The site on this CarD family transcriptional regulator from Bacillota poses a mixed chemical problem. An exposed strand offers backbone hydrogen bonds, but the surface around it interleaves hydrophobic side chains with lysines, arginines and amides, and a binder has to accommodate them all.

Target sequence: MFEKGDLVTYGCKGVCEVKNITTLNLEGIPKDRLYYEMQSMVNAGSRIFSPVGQEEKNAMRAVLTKEEAEELLGQLPECRLCWEKDERRREETYRRIINHSDARGMLCMIRTITDYGRERVLEGRRMPAMDSRYLKAAEDNLYAELSIAMEIPRSAFKEYMAARMGELSGALQAL

Starting minibinder, 63 residues: MRYRIDMLKDYRVIESVEVDVDKEELVKIIYELIKKNPEADSLNVADLDSPDHRLQIIINFPQ

A model of the two together, with the target as the first chain:
């Protein structure tokens, strides 16, 4: 059970702050049920109410600690998804990863889609709209979480990750 | 104030209404939508007068 002030990820909504634990006084909703009242840190205008006791079902988990984030980033050389030719199958995989707030999965998505986009540019092509949309969604959620965990400003975090991925590519090419 | 209320099941909008009402009337409309859609697992209320409709309230129902 989370408490007021806790930072969590909430399924596809990404990082949220628990602002209160309260009942809802709204007709049609049971008044004896407790809800987390949360503020999205990805979409600052969104306020989310979610039943206490359904945290796992709603893919609600604590934001990674700094140590956990460092460990995750250490796995970057191994983070790859198998590229499915079928666009619908890729979208299903992306949706599952984002809906479950799967940090490693989102890191693998970002690396795989970014690498694929680079290859398409070399062939004179553009990234498909579907993959580009999910890349943005994964970046929005995962980078917000990691920037908090690693205490790096969100505004600087995308450049930090681009540099880290660039170092990986250079190392691989040297082999 | 203008609002859009979406009733959802499995991430799909099953009913959507737009209204221009005060908050007291909004609460009554939400109640009727909940009654009409017992299969819904969540609702979303968006303030259509906010920039890019960014101000939203999302309520996930107990399952």
């Amino acid at each position: 059970m989370f408490e007021k002030g806790d930072l969590v990820t909430y399924g596809c909504k990404g990082v949220c702050e628990v602002k209160n634990i309260t009942t809802l006084n709204l007709e049609g909703i049971p008044k004896d049920r407790l809800y987390y009242e949360m503020q999205s840190m990805v979409n600052a205008g969104s306020r989310i109410f979610s039943p206490v006791g359904q945290e796992e079902k709603n893919a609600m988990r604590a934001v990674l600690t700094k140590e956990e984030a460092e460990e995750l980033l250490g796995q970057l050389p191994e983070c790859r998804l198998c590229w499915e030719k079928d666009e619908r199958r890729r979208e299903e995989t992306y949706r599952r990863i984002i809906n479950h707030s799967d940090a490693r999965g989102m890191l693998c998505m970002i690396r795989t889609i970014t690498d694929y986009g680079r290859e398409r540019v070399l062939e004179g092509r553009r990234m498909p709209a579907m993959d580009s949309r999910y890349l943005k969604a994964a970046e929005d959620n995962l980078y917000a979480e990691l920037s908090i965990a690693m205490e790096i400003p969100r505004s600087a975090f995308k450049e930090y990750m681009a540099a880290r991925m660039g170092e990986l590519s250079g190392a691989l090419q040297a082999l | 104030m203008r609002y859009r209320i979406d009733m959802l099941k499995d991430y799909r909008v099953i009913e959507s209404v737009e209204v221009d009402v005060d908050k007291e009337e909004l609460v009554k409309i939400i109640y009727e939508l909940i009654k009409k859609n017992p299969e819904a697992d969540s609702l979303n209320v968006a303030d259509l007068d906010s920039p890019d409709h960014r101000l939203q309230i999302i309520i996930n129902f107990p399952q």

All structures and effects described here were computed, and none was measured by experiment.

In the starting model, the binder's fourth strand, including residues 56 to 60, paired with the target backbone at G45, R47 and F49. Its first helix lay against target E27 and G28, and its tail reached target P51 and K57. Each variant was made from the best design so far, called the template, and compared with it.

## Variant 1: positions 18 and 57

E18->P with I57->T gave a better predicted binder, which became the template. Position 18, in the second strand, had no steady target contact in either form, while T57 lay against target F49 as isoleucine had. Elsewhere, the R54 backbone gained hydrogen bonds to target N43 and S46, and Q56 lost its bond to target G45. The gain could not be assigned to either mutation.

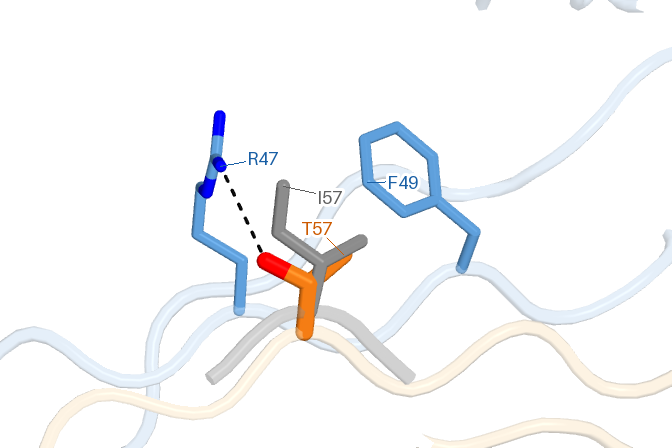
I57->T beside target R47 and F49, with the old side chain gray, the new one orange and target residues blue. These views use one predicted model apiece and draw its polar contacts as dashes; some don't hold up in repeat predictions, and the text doesn't count them.

## Variant 2: positions 56 and 63

With Q56->R and Q63->N, the modelled interface deteriorated sharply. R56 kept the backbone pairing with target R47 but lost a hydrogen bond to target S46. The terminal Q63 had bonded to target Q54 and K57, which the shorter asparagine only grazed. Lost reach and added positive charge near a basic surface may both have contributed.

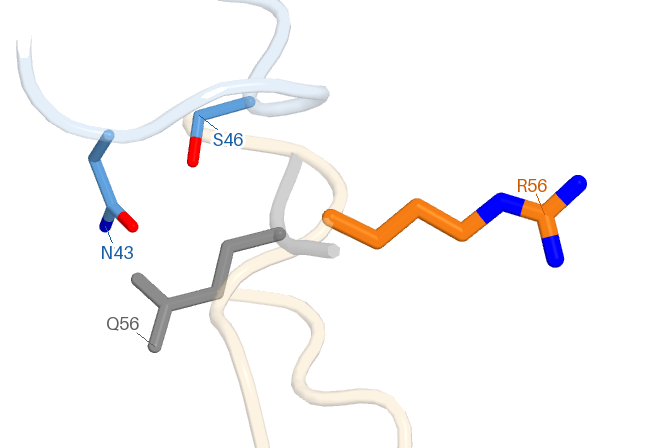
Q56->R with target N43 and S46.

## Variant 3: position 62

P62->N was far inferior by the score. The tail proline had nestled against target R33, Y35 and P51. Asparagine kept the last of these and formed hydrogen bonds to target Q54 and N58. Those polar contacts apparently could not replace the packing or backbone restraint of the proline ring.

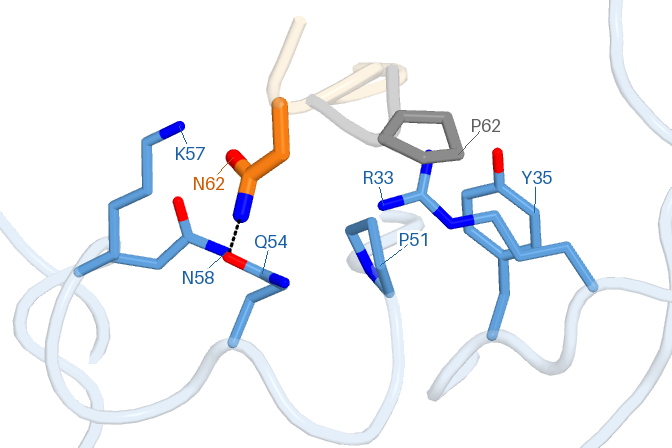
P62->N among target R33, Y35, P51, Q54, K57 and N58.

## Variant 4: position 61

The predicted effect of F61->L was negative. Both side chains touched target I29 from the start of the tail, but I34 lost contact with target G28, and R54 lost its backbone bonds to target N43 and S46. The larger ring may have helped seat the binder as a whole.

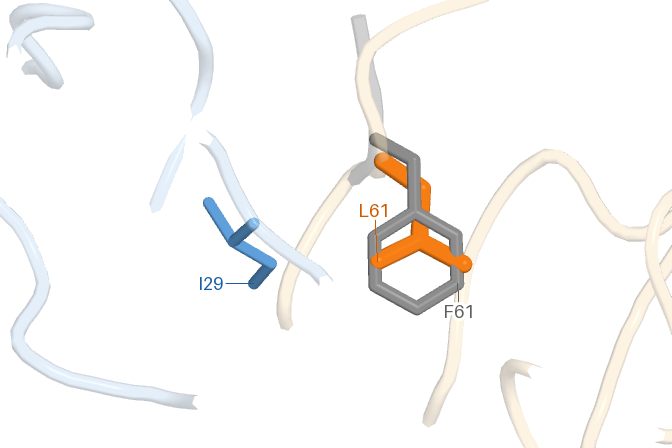
F61->L next to target I29.

## Variant 5: position 58

I58->D left the score essentially unchanged and was not kept. Isoleucine had rested against target K13 and I48 from the middle of the pairing strand. Aspartate preserved the pairing and the target I48 contact, and formed a salt bridge with the lysine. The cost of desolvating a charge, or the loss of I34's contacts with target G28 and I29, may have cancelled the benefit.

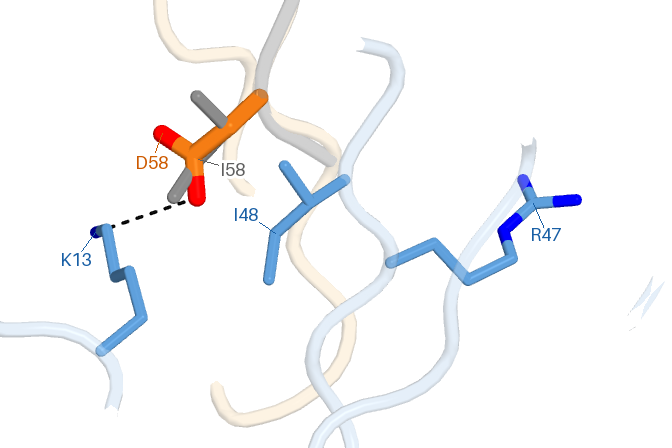
I58->D with target K13, R47 and I48.

## Variant 6: positions 58 and 61

Combining I58->M and F61->V produced a much poorer predicted binder. Methionine preserved isoleucine's contacts, whereas valine no longer held target I29, and I34 also slipped off that target loop. This suggests that shrinking position 61 was costly, although neither mutation was tested alone.

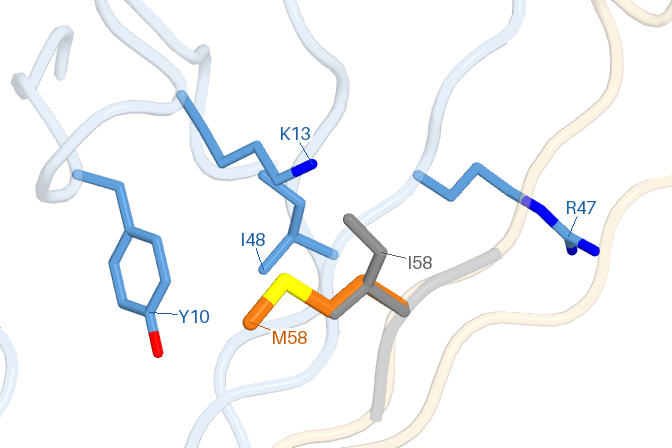
I58->M near target Y10, K13, R47 and I48.

## Variant 7: positions 27 and 56

The variant carrying V27->L and Q56->W was expected to be a weaker binder. Helix position 27 only brushed target L26 either way. Tryptophan kept glutamine's backbone bonds and spread across target S40, N43, S46 and I48, but I34 lost target G28 and I29. The added local packing may have come at the expense of the helix's fit.

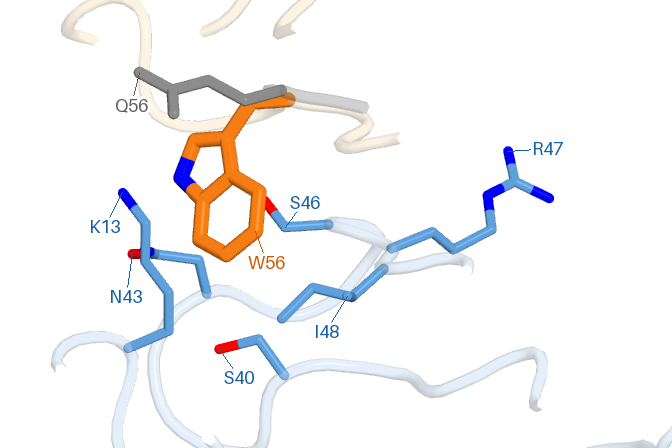
Q56->W among target K13, S40, N43, S46, R47 and I48.

## Variant 8: position 31

Y31->K had a roughly neutral predicted effect, so the template stayed. Tyrosine had lain against target E27 and G28, while lysine touched target L26 and E27 without forming a salt bridge. Neighbouring I30 and I34 lost their contacts, suggesting some tolerance in how the helix met this loop.

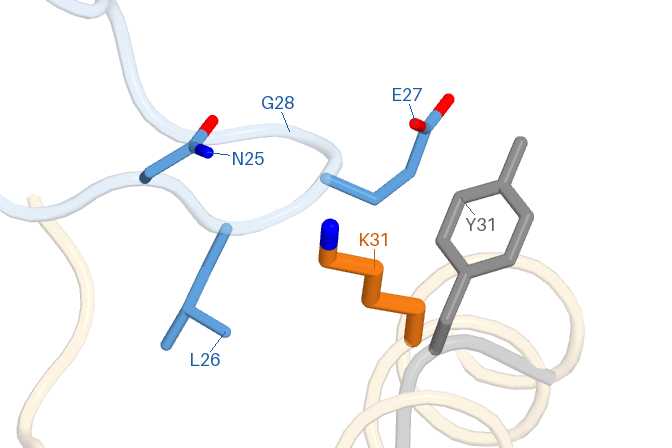
Y31->K beside target N25, L26, E27 and G28.

## Variant 9: positions 58 and 62

I58->Q together with P62->G was inferior by the score. Glutamine maintained the strand pairing but stopped packing against target K13. Glycine exchanged proline's contacts with target R33, Y35 and P51 for a backbone hydrogen bond to that arginine. Both sites gave up nonpolar contact, and either could explain the decline.

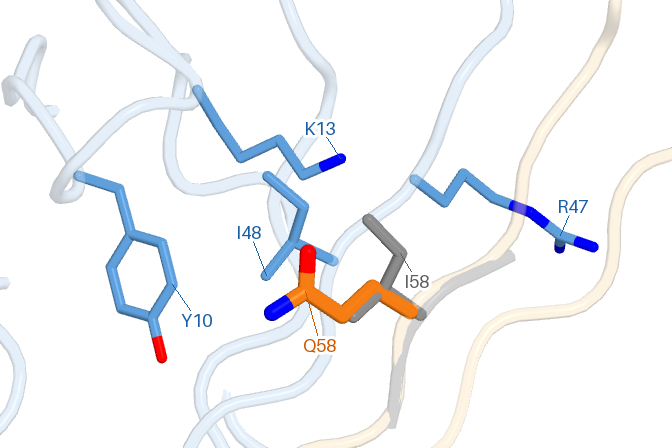
I58->Q with target Y10, K13, R47 and I48.

## Variant 10: positions 34 and 61

The predicted effect of I34->L plus F61->P was strongly negative. In the template, both residues had touched target I29. The variant could not be placed reliably on the target, leaving its contacts unknown. Proline removes both the aromatic ring and a backbone NH, which could have disturbed the end of the strand.

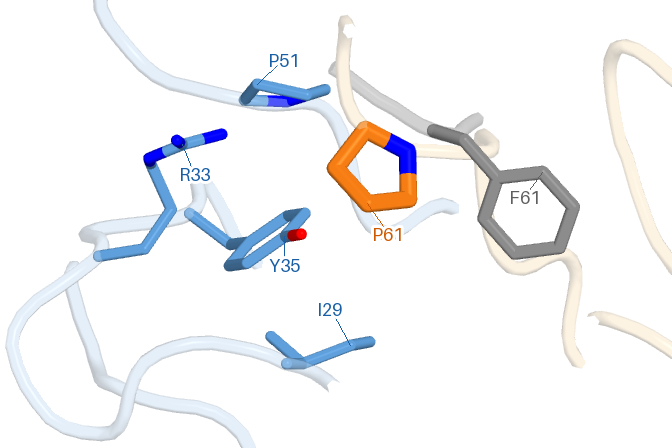
F61->P with target I29, R33, Y35 and P51.

## Variant 11: positions 62 and 63

P62->S and Q63->L made a far poorer predicted binder, for which no dependable binding geometry emerged. The original pair had packed against target R33, Y35 and P51 and bonded to target Q54 and K57. Serine plausibly loosened the tail, and leucine's side chain cannot form hydrogen bonds.

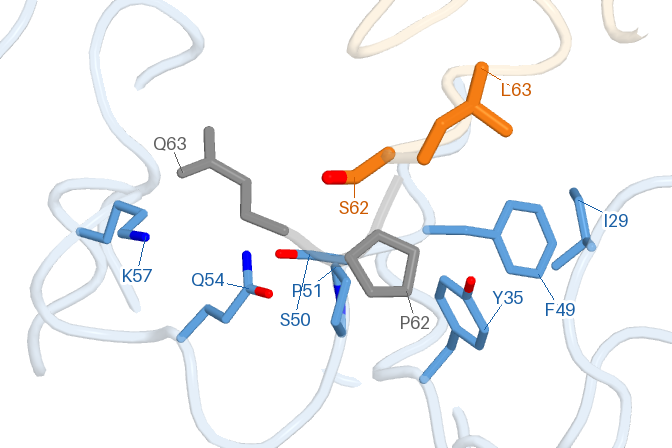
P62->S and Q63->L laid onto the template's pose, near target Y35, P51, Q54 and K57.

## Variant 12: positions 55 and 56

With L55->T and Q56->E, the modelled interface improved, and both mutations were carried forward. Threonine only skimmed target G45, where leucine had packed. Glutamate formed a salt bridge with target K13, hydrogen-bonded to target S46 and extended the backbone pairing to target G45. These contacts point to an acid suiting this basic surface, though its contribution was not isolated.

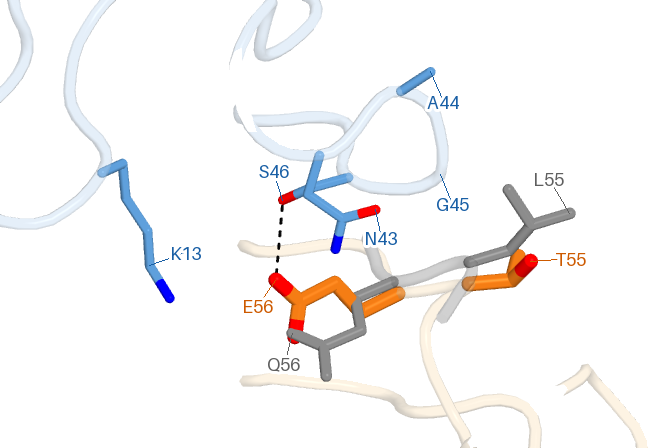
Q56->E and L55->T with target K13, N43, A44, G45 and S46.

## Variant 13: positions 54 and 62

R54->E with P62->S was expected to weaken binding. Loop residue R54 had packed against target N43 and bonded to it through the backbone, whereas glutamate made only glancing contact. Serine, like glycine earlier, traded proline's packing for a backbone bond to target R33, and F61 lost target I29. Both ends of the strand thus appeared less well supported.

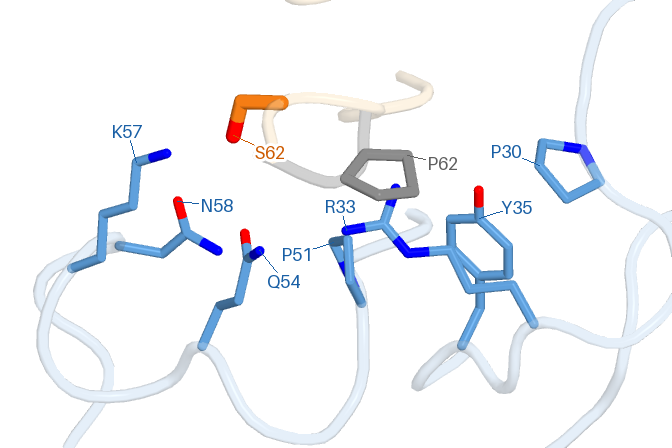
P62->S near target P30, R33, Y35 and P51.

## Variant 14: position 58

I58->F was superior by the score and became the template. Phenylalanine kept the strand pairing and the same packing partners, target K13 and I48, perhaps covering them more fully. Binder Y11 gained contact with target C12, and D10 and R12 engaged target R95. The gain came even though E56 no longer showed its hydrogen bond to target S46 or its salt bridge.

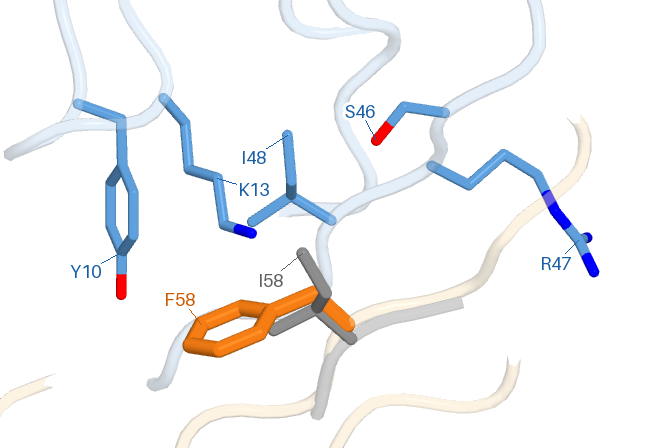
I58->F among target Y10, K13, S46, R47 and I48.

## Variant 15: positions 12 and 56

R12->Y and E56->Y had a large negative predicted effect. R12 had touched target R95 despite their like charges, and E56 had sat against target S46. The variant's placement was too uncertain to read contacts from. Bulk at position 56 may have been unfavorable, as the tryptophan variant also hinted, but each came with a second mutation.

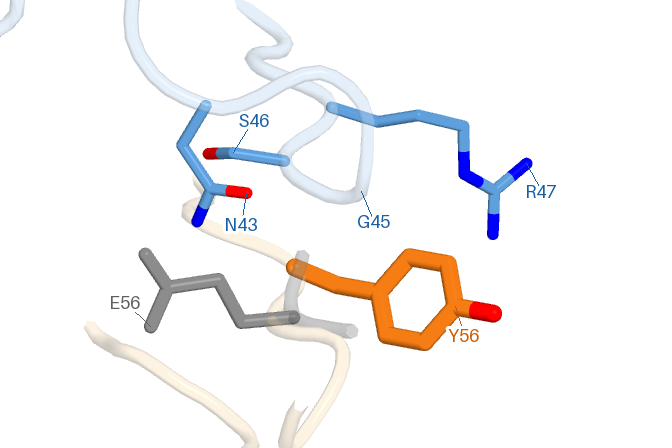
E56->Y laid onto the template's pose, beside target N43, G45, S46 and R47.

## Variant 16: positions 57 and 58

The reversions T57->I and F58->I yielded a poorer predicted binder. Both positions kept their target partners, but binder residues 10 to 12 lost their contacts with target C12 and R95. This mirrored variant 14 and was consistent with F58 supporting that second patch, while leaving threonine's own role unresolved.

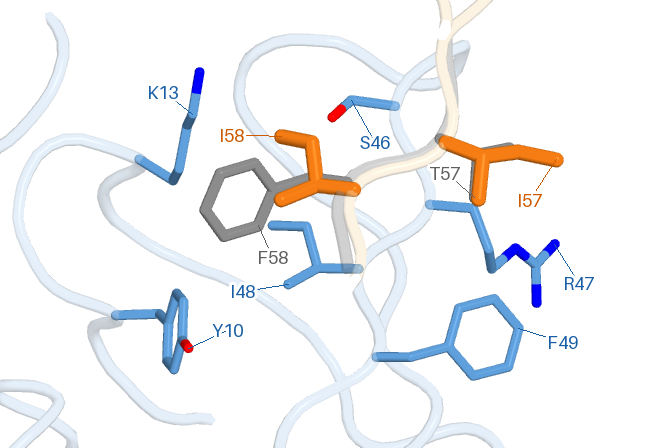
F58->I and T57->I with target Y10, K13, S46, R47, I48 and F49.

## Variant 17: position 58

After F58->H, the modelled interface deteriorated greatly. Histidine still touched target K13 and I48, but the binder's contacts with target C12 and R95 disappeared. A smaller, more polar ring was apparently no substitute for phenylalanine, though the contacts alone did not explain the size of the drop.

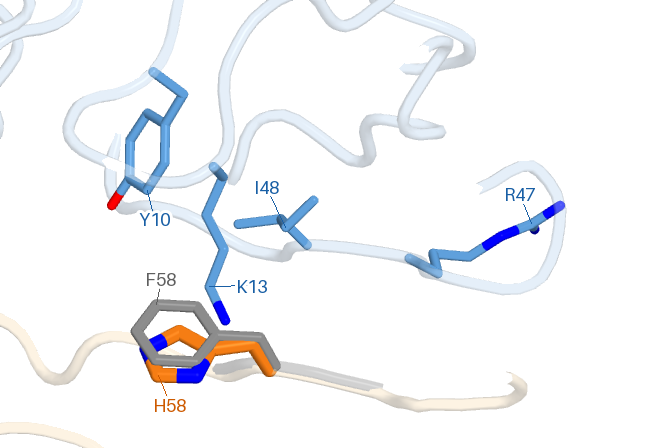
F58->H beside target Y10, K13, R47 and I48.

## Variant 18: positions 10 and 58

D10->K with F58->T was expected to give a much weaker binder. Lysine lost the backbone bond that loop residue D10 had made to target R95. Threonine kept target I48 but not target K13, which again formed a salt bridge with E56. Reduced packing and repulsion between K10 and target R95 were both possible causes.

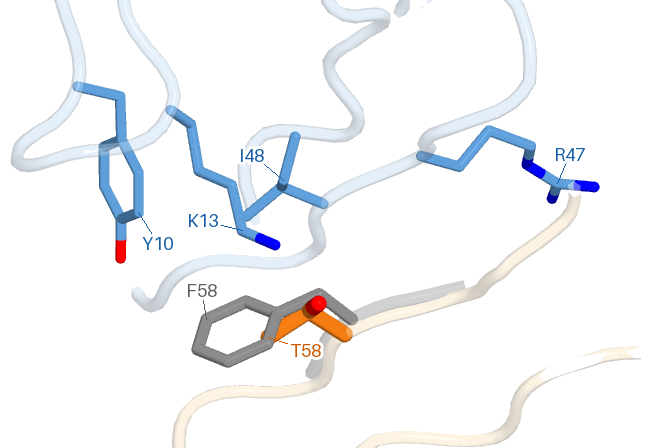
F58->T with target Y10, K13, R47 and I48.

## What the target wants

The best design was variant 14, carrying E18->P, L55->T, Q56->E, I57->T and I58->F. It was a far better predicted binder than the start, with a confidently modelled interface.

Final sequence: MRYRIDMLKDYRVIESVPVDVDKEELVKIIYELIKKNPEADSLNVADLDSPDHRTETFINFPQ

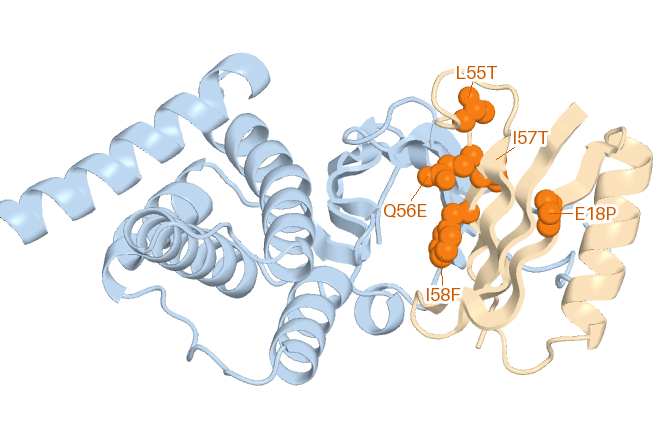
The final complex, with the target pale blue, the binder pale orange and side chains that differ from the start as orange spheres.

The predictions favor a strand whose positions 56, 58 and 60 pair with the backbone of target G45, R47 and F49. Phenylalanine was the preferred side chain at 58, over target K13 and I48. Glutamate at 56 and threonine at 55 and 57 were favored too, though only as parts of double mutations. I59, against target L24, I29 and F49, and N60, bonded to target Y10 and N58, were never varied.

In the tail, the predictions favor phenylalanine at 61 against target I29, proline at 62 against target R33, Y35 and P51, and probably glutamine at 63 to reach target Q54 and K57. They argue against shrinking F61, replacing P62, exchanging F58 for histidine and, less certainly, placing arginine or a bulky aromatic at 56. New hydrogen bonds did not make up for lost packing in the tail.